User: The target is a DUF1987 domain-containing protein from Crocinitomix, possibly a single domain of it, and the binder is a 65-residue minibinder.

Target sequence: MQFEIKPTLKTPHVLLNNEDGLILIAGISIPEDPYTFYTPFNQELESYFNQSPTKTVFEFKLEYFNTSSTLVIRNILKFLAEKTNNSDILVKWYYEEYDEDMKVAGEEFDTLIKPLNISLIAVKEFK

Starting binder: QVSALAIFKERIEDAVLENLAKYEDDKKVREILKQILRALDSNSPSALEDILELLKEFAEVVKKQ

Predicted structure:
């Protein structure tokens, strides 16, 4: 089964595919209330890991996110870090080559959130 | 209670997002627009000055289109 939140101009596309162990957050994250926006996804994420998945790939393809989204992203990453004892988790942080701020954000998360494995991936463009 | 400043910032933010949709393939324009979003989100005392400079840069780059 696949959980999905469709993108808007201010909120990202969110996908969680239980069968493939694939999770995606993509686009722009500037929700008016990040807590309310992300709560349904956080609940699905918890339910997903309660099923004891073997391998998970979590992709971040964020073009931009605001400061209030930073806390939510950090909490998601902390949750993932807690699950690494029982699951193989790879976080892929994509950034466009010209976007130094998004690259630095990924580097800072990678430094802060151990033992989580965060792979920084440069692309020429998201599309 | 919603302040006049908050409403103003929201309207600028909406305009920037509409322009991001318009300039899907122009990386230079998109980077300037994202910097404006970052400045709108900032509590820096220089935020308004930064936004003004970025708007000038946006206008210059778009004019060269």
């Amino acid at each position: 089964m696949q959980f999905e939140i469709k993108p808007t101009l201010k909120t990202p596309h969110v996908l969680l595919n239980n069968e493939d162990g694939l999770i995606l957050i993509a686009g722009i994250s500037i929700p008016e209330d990040p807590y309310t926006f992300y709560t349904p996804f956080n609940q699905e994420l918890e339910s997903y890991f309660n099923q004891s998945p073997t391998k998970t790939v979590f992709e971040f393809k964020l073009e931009y996110f605001n400061t209030s989204s930073t806390l939510v992203i950090r909490n998601i990453l902390k949750f993932l870090a807690e699950k690494t004892n029982n699951s193989d988790i790879l976080v892929k942080w994509y950034y466009e080559e010209y976007d130094e701020d998004m690259k630095v954000a990924g580097e800072e998360f990678d430094t802060l959130i151990k033992p989580l494995n965060i792979s920084l991936i440069a692309v020429k463009e998201f599309k | 209670q919603v302040s006049a400043l908050a409403i103003f910032k929201e309207r600028i933010e909406d305009a920037v997002l509409e322009n991001l949709a318009k300039y899907e393939d122009d990386k230079k324009v998109r980077e300037i627009l994202k910097q404006i979003l970052r400045a709108l989100d900032s509590n820096s005392p220089s935020a308004l000055e930064d936004i003004l400079e970025l708007l000038k840069e946006f206008a210059e780059v778009v004019k060269k289109q």

What is the site like?

Expert: It is mostly loops. The target presents K10 beside hydrophobic L9, I28 and I30, aromatic Y64 and Y98, polar N66 and T67, and acidic E63, E96, D99 and D101. All structures and binding effects here are computed, not measured.

User: In helix 1, binder E13 forms a salt bridge with target K10. In helix 2, E31 rests against target Y98. Does E13Q/E31R improve predicted binding?

Expert: Yes, and this candidate becomes the best design so far. Q13 only grazes target K10 and I30, while R31 still rests on Y98. Removing negative charge may suit this acidic site, but neither substitution can be credited alone.

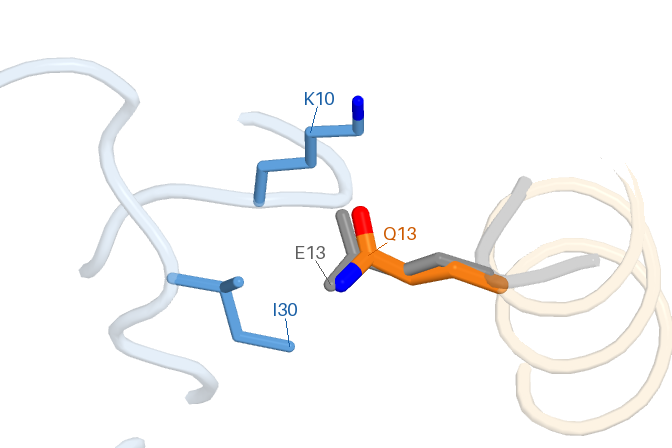
E13Q near target K10 and I30, with the old side chain gray, the new one orange and target residues blue. These views use one predicted model apiece and draw its polar contacts as dashes; only those that persist from model to model count as bonds in the text.

User: In helix 2, binder L37 lies against target I30 and Y64, its backbone hydrogen-bonding to Y64. D41 touches target N66 and hydrogen-bonds to T67. With L37W/D41S, is the binder predicted to become less sticky?

Expert: Yes, much less, so both are dropped. The complex cannot be modelled reliably. Tryptophan may be too bulky, or serine too short to reach T67.

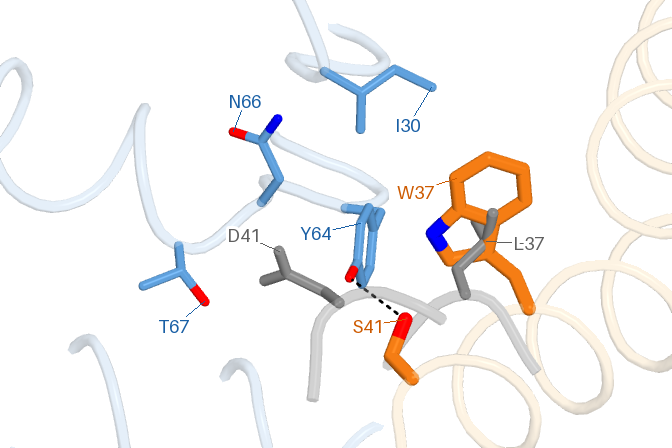
L37W/D41S with target I30, Y64, N66 and T67.

User: Is D41Y, replacing that same partner of target T67, predicted to be deleterious?

Expert: Yes, and D41 stays. Binder Y41 merely brushes target Y64. The hydrogen bonds to T67's side chain and backbone disappear, probably because a large ring cannot stand in for a compact carboxylate.

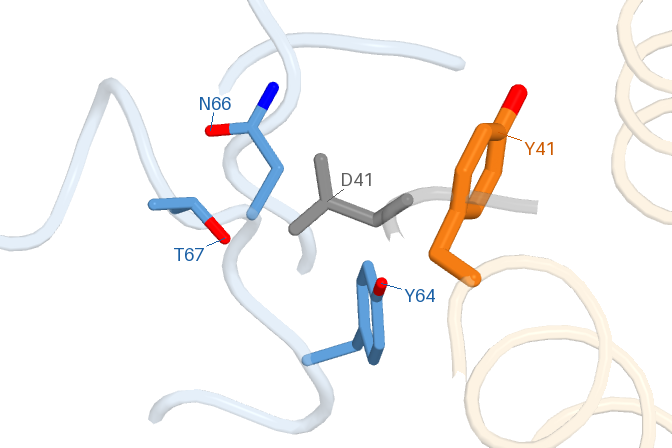
D41Y with target Y64, N66 and T67.

User: Verdict on L37F, at the leucine against target I30 and Y64?

Expert: Strongly detrimental in the prediction, so L37 stays. Phenylalanine keeps the same partners and the backbone hydrogen bond, so the contacts don't explain the loss. The spot may need leucine's particular shape.

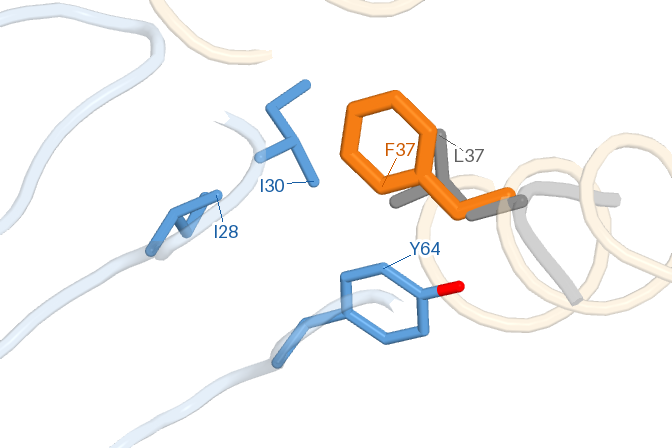
L37F with target I28, I30 and Y64.

User: Binder K27, early in helix 2, leans on target Y98. Can K27Y be regarded as beneficial?

Expert: No, it is predicted to be inconsequential and is not kept. Y27 instead touches and hydrogen-bonds to target E125, while binder K34 trades its salt bridge to target D99 for one to E63. Gains and losses may cancel.

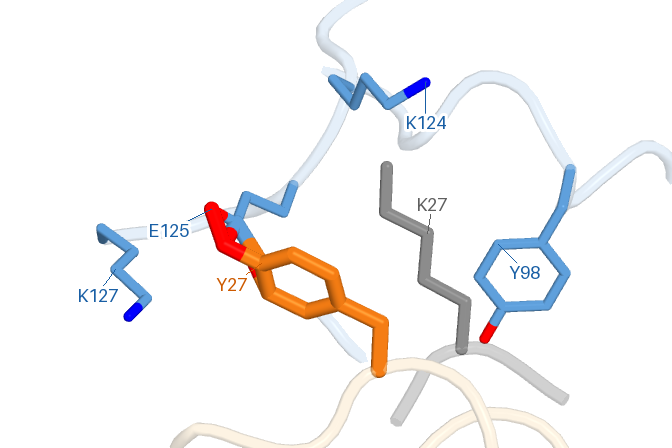
K27Y with target Y98, K124, E125 and K127.

User: Binder R31 touches target Y98. R38, also in helix 2, lies on target Y64 and forms salt bridges with D99 and D101. Is R31E/R38Y neutral?

Expert: Yes, in the prediction, so neither is adopted. E31 still touches Y98. Y38 lies against Y64, D99 and D101 and hydrogen-bonds to D99, which may offset the lost salt bridges.

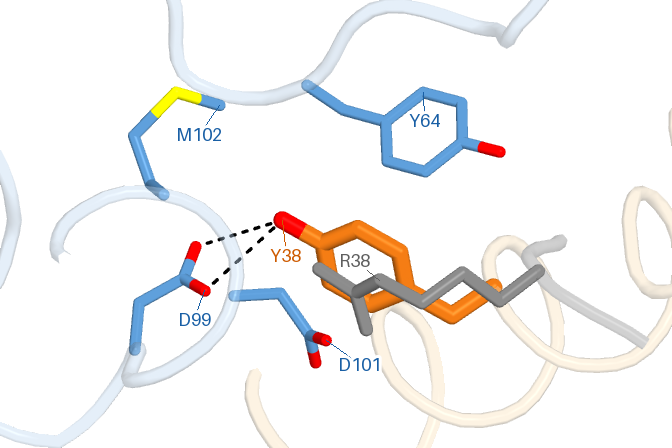
R38Y with target Y64, D99, D101 and M102.

User: Binder A21, in helix 1, has no lasting target contact. Does A21H/R38Y, again replacing the arginine beside target D99 and D101, improve binding?

Expert: No, predicted binding is about level, and neither is kept. H21 reaches target L9 without evident benefit, and Y38 again hydrogen-bonds to D99. Tyrosine seems an adequate replacement there.

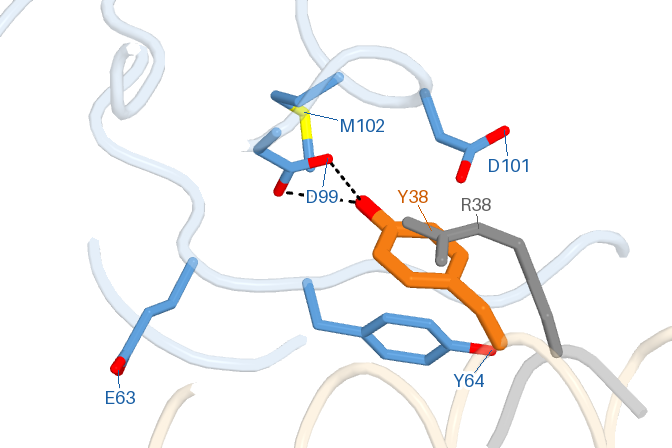
R38Y with target E63, Y64, D99, D101 and M102.

User: With R31S/D41E, changing the binder's contacts with target Y98 and with N66 and T67, does it become less sticky?

Expert: No, it is modelled as about equally sticky, and the pair is set aside. S31 still touches Y98. E41 retains the N66 and T67 contacts and adds a hydrogen bond to target Y64, suggesting that the carboxylate matters more than its exact reach.

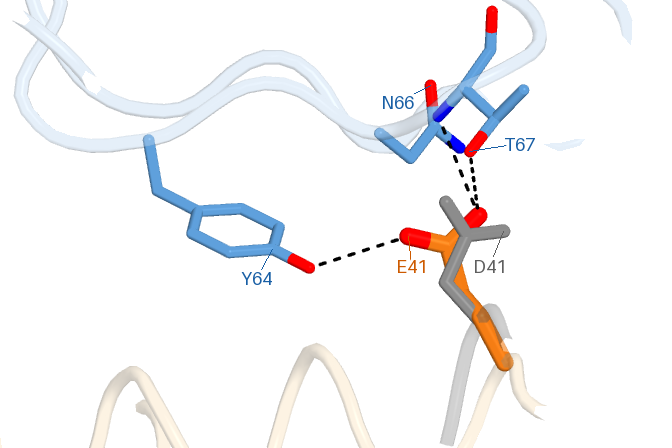
D41E with target Y64, N66 and T67.

User: Is K27L, replacing the lysine on target Y98, deleterious?

Expert: No, it is predicted to be neutral, and K27 remains. Leucine rests on Y98 too, so that contact apparently needs no positive charge.

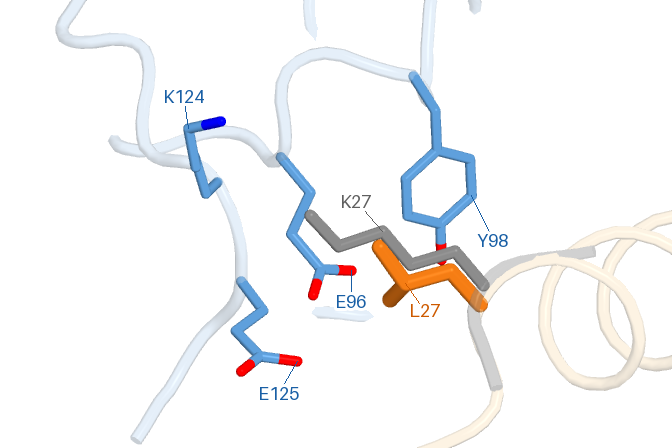
K27L with target E96, Y98, K124 and E125.

User: Binder L20, in helix 1, just grazes target I28, and L37 sits against target I30 and Y64. Verdict on L20F/L37M?

Expert: Detrimental in the prediction, so both are discarded. F20 settles onto I28, while binder L17 shifts from I28 to I30. M37 keeps leucine's contacts. Either that rearrangement or a poorer fit of methionine could be responsible.

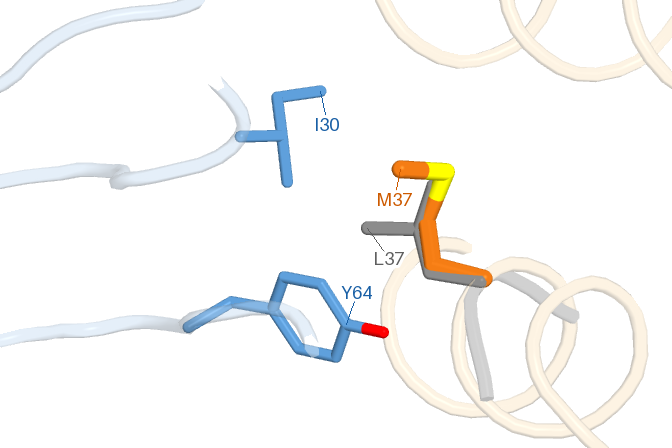
L37M with target I30 and Y64.

User: In helix 1, binder D14 pairs with target K10. In helix 2, K34 forms salt bridges with target E96 and D99 and hydrogen-bonds to Y98 and the E63 backbone. Can D14T/K34Q be regarded as beneficial?

Expert: No, it is predicted to be highly detrimental and is dropped. T14 has no stable contact, and Q34 hydrogen-bonds to E63 and Y98 but forms no salt bridges. Lost charge pairing is the likely cause, though each substitution's share is unknown.

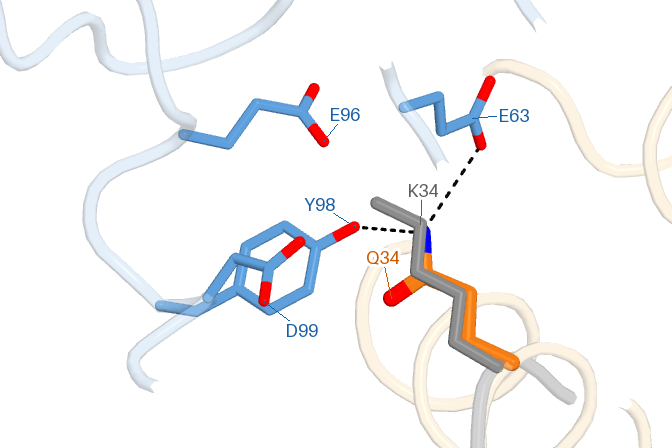
K34Q with target E63, E96, Y98 and D99.

User: Binder R30, in helix 2, forms a salt bridge with target E63, and D41 holds target T67. Is R30Y/D41Y neutral?

Expert: No, predicted binding is far worse, and neither is kept. No trustworthy bound arrangement emerges. D41Y is already unfavorable alone, and losing the arginine's salt bridge may compound that.

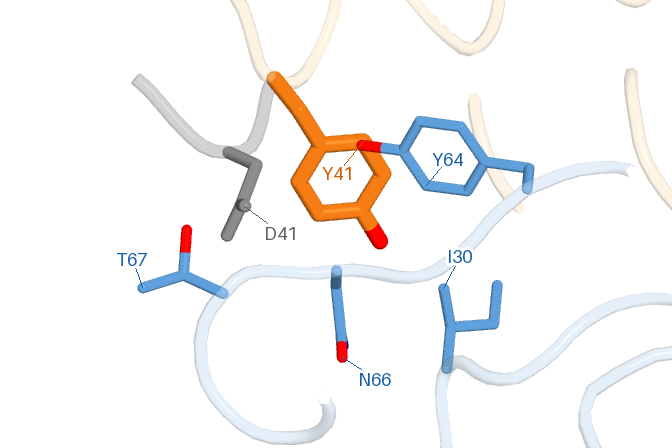
D41Y with target I30, Y64, N66 and T67.

User: Does K34R, at the lysine among target E63, E96, Y98 and D99, improve binding?

Expert: No, it makes predicted binding worse, so K34 stays. Arginine pairs with E63 and E96 and still hydrogen-bonds to Y98, but loses D99 and the E63 backbone. Charge alone seems insufficient, and lysine's compact tip probably fits better.

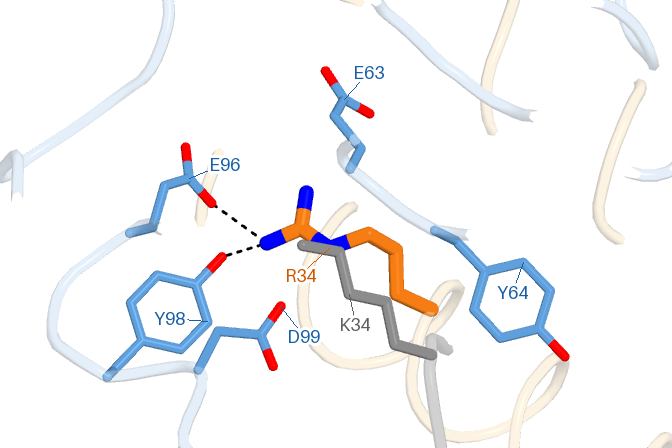
K34R with target E63, Y64, E96, Y98 and D99.

User: Binder R31 touches target Y98, and L37 touches target I30 and Y64. With R31M/L37K, does the binder become less sticky?

Expert: Yes, far less by prediction, and both are dropped. The model gives no dependable placement. Position 31 has tolerated varied residues, so the likelier cause is lysine's charge in a hydrophobic spot.

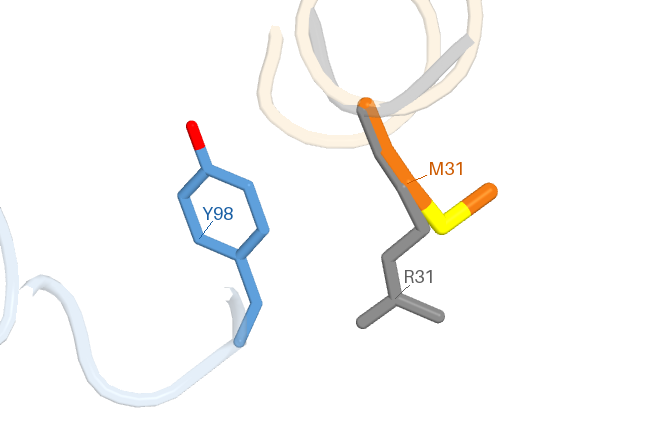
R31M with target Y98, the variant overlaid on the earlier design's pose.

User: Is K27R/R38E deleterious, given that binder K27 touches target Y98 and R38 pairs with target D99 and D101?

Expert: Yes, it is predicted to be, and it is not kept. R27 still touches Y98, but E38 loses the salt bridges and puts a negative charge near D101. That repulsion is the more plausible cause.

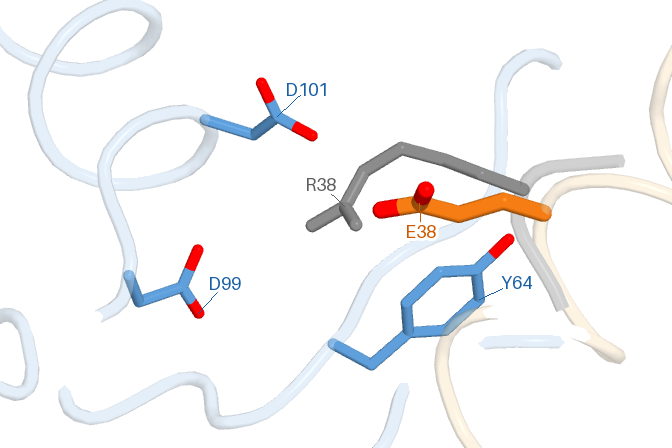
R38E with target Y64, D99 and D101.

User: Verdict on K27E, at that same lysine against target Y98?

Expert: Beneficial in the prediction, making this the best design so far. E27 stays on Y98 but sits near negatively charged target E97, so its own contacts don't explain the gain. The effect may be indirect: binder R30 gains a salt bridge to target E96, and binder L17 gains contact with target L9 and I30.

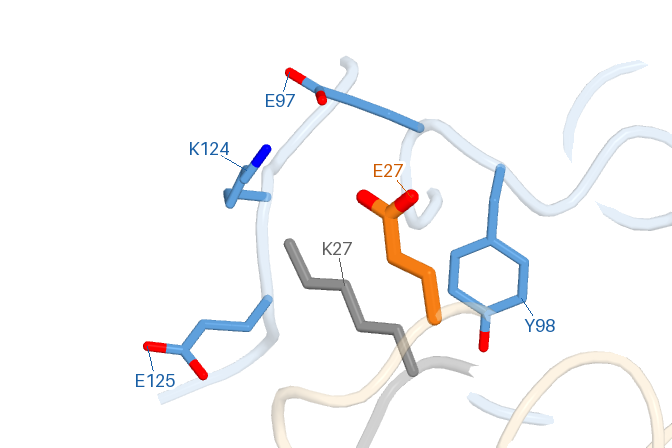
K27E with target E97, Y98, K124 and E125.

User: Binder R30 now pairs with target E63 and E96 and hydrogen-bonds to Y98, while D41 still holds target T67. Can R30V/D41N be regarded as beneficial?

Expert: No, it is predicted to be severely detrimental, so both are discarded. The binder has no reliably modelled position. Valine cannot form arginine's salt bridges and asparagine lacks aspartate's charge, and either could matter.

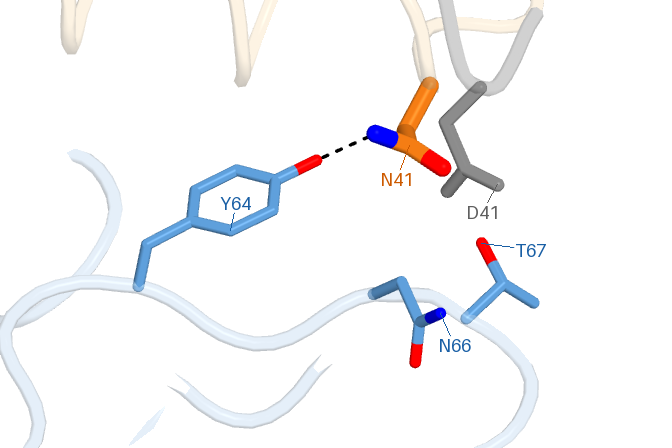
D41N with target Y64, N66 and T67.

User: Binder E24, in the loop between the helices, skims target E96 and E125. R31 rests on target Y98 and hydrogen-bonds to its backbone. Is E24R/R31K neutral?

Expert: No, it is predicted to be beneficial and becomes the best design so far. R24 forms a salt bridge with target E63 and hydrogen-bonds to the F126 backbone, while K31 simply rests on Y98. Reversing a charge beside acidic residues probably helps, though the substitutions are not tested separately.

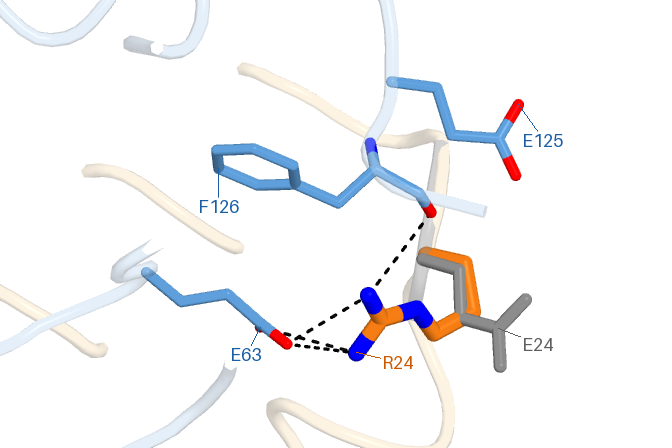
E24R with target E63, E125 and F126.

User: Which design is best overall, and what does this target want?

Expert: The best carries E13Q/E24R/K27E/E31K. It is predicted to bind far better than the start, with a confidently modelled interface.

Final binder: QVSALAIFKERIQDAVLENLAKYRDDEKVRKILKQILRALDSNSPSALEDILELLKEFAEVVKKQ

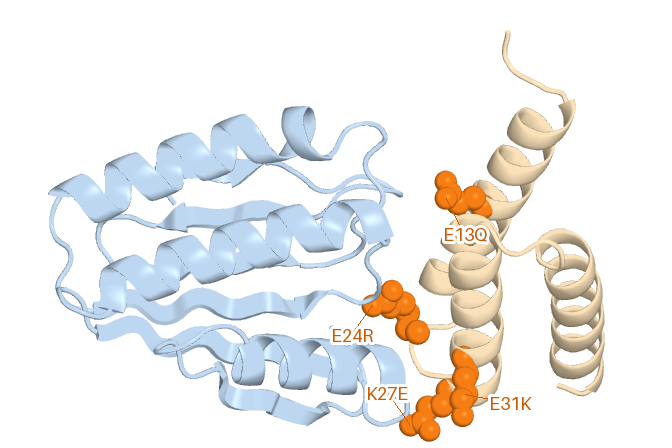
The final complex, with the target pale blue, the binder pale orange and side chains that differ from the start as orange spheres.

The predictions favor positive binder residues facing the target's acidic cluster: lysine specifically at 34, for E96 and D99, and apparently arginine at 24 and 30, for E63. Binder position 38 suits arginine or tyrosine against target Y64, D99 and D101. They also favor leucine at binder position 37, against target Y64, and a carboxylate at 41 for target T67.

In helix 1, binder E10 and D14 pair with target K10, and L17 covers the nearby hydrophobic patch, though none of them is changed alone. Binder positions 27 and 31, beside target Y98, are more permissive, with glutamate preferred at 27.

The predictions argue against replacing binder L37 or K34, even conservatively, and against tyrosine at 41. With less certainty, they disfavor an acid at 38 and the loss of charge at 14, 30 or 41.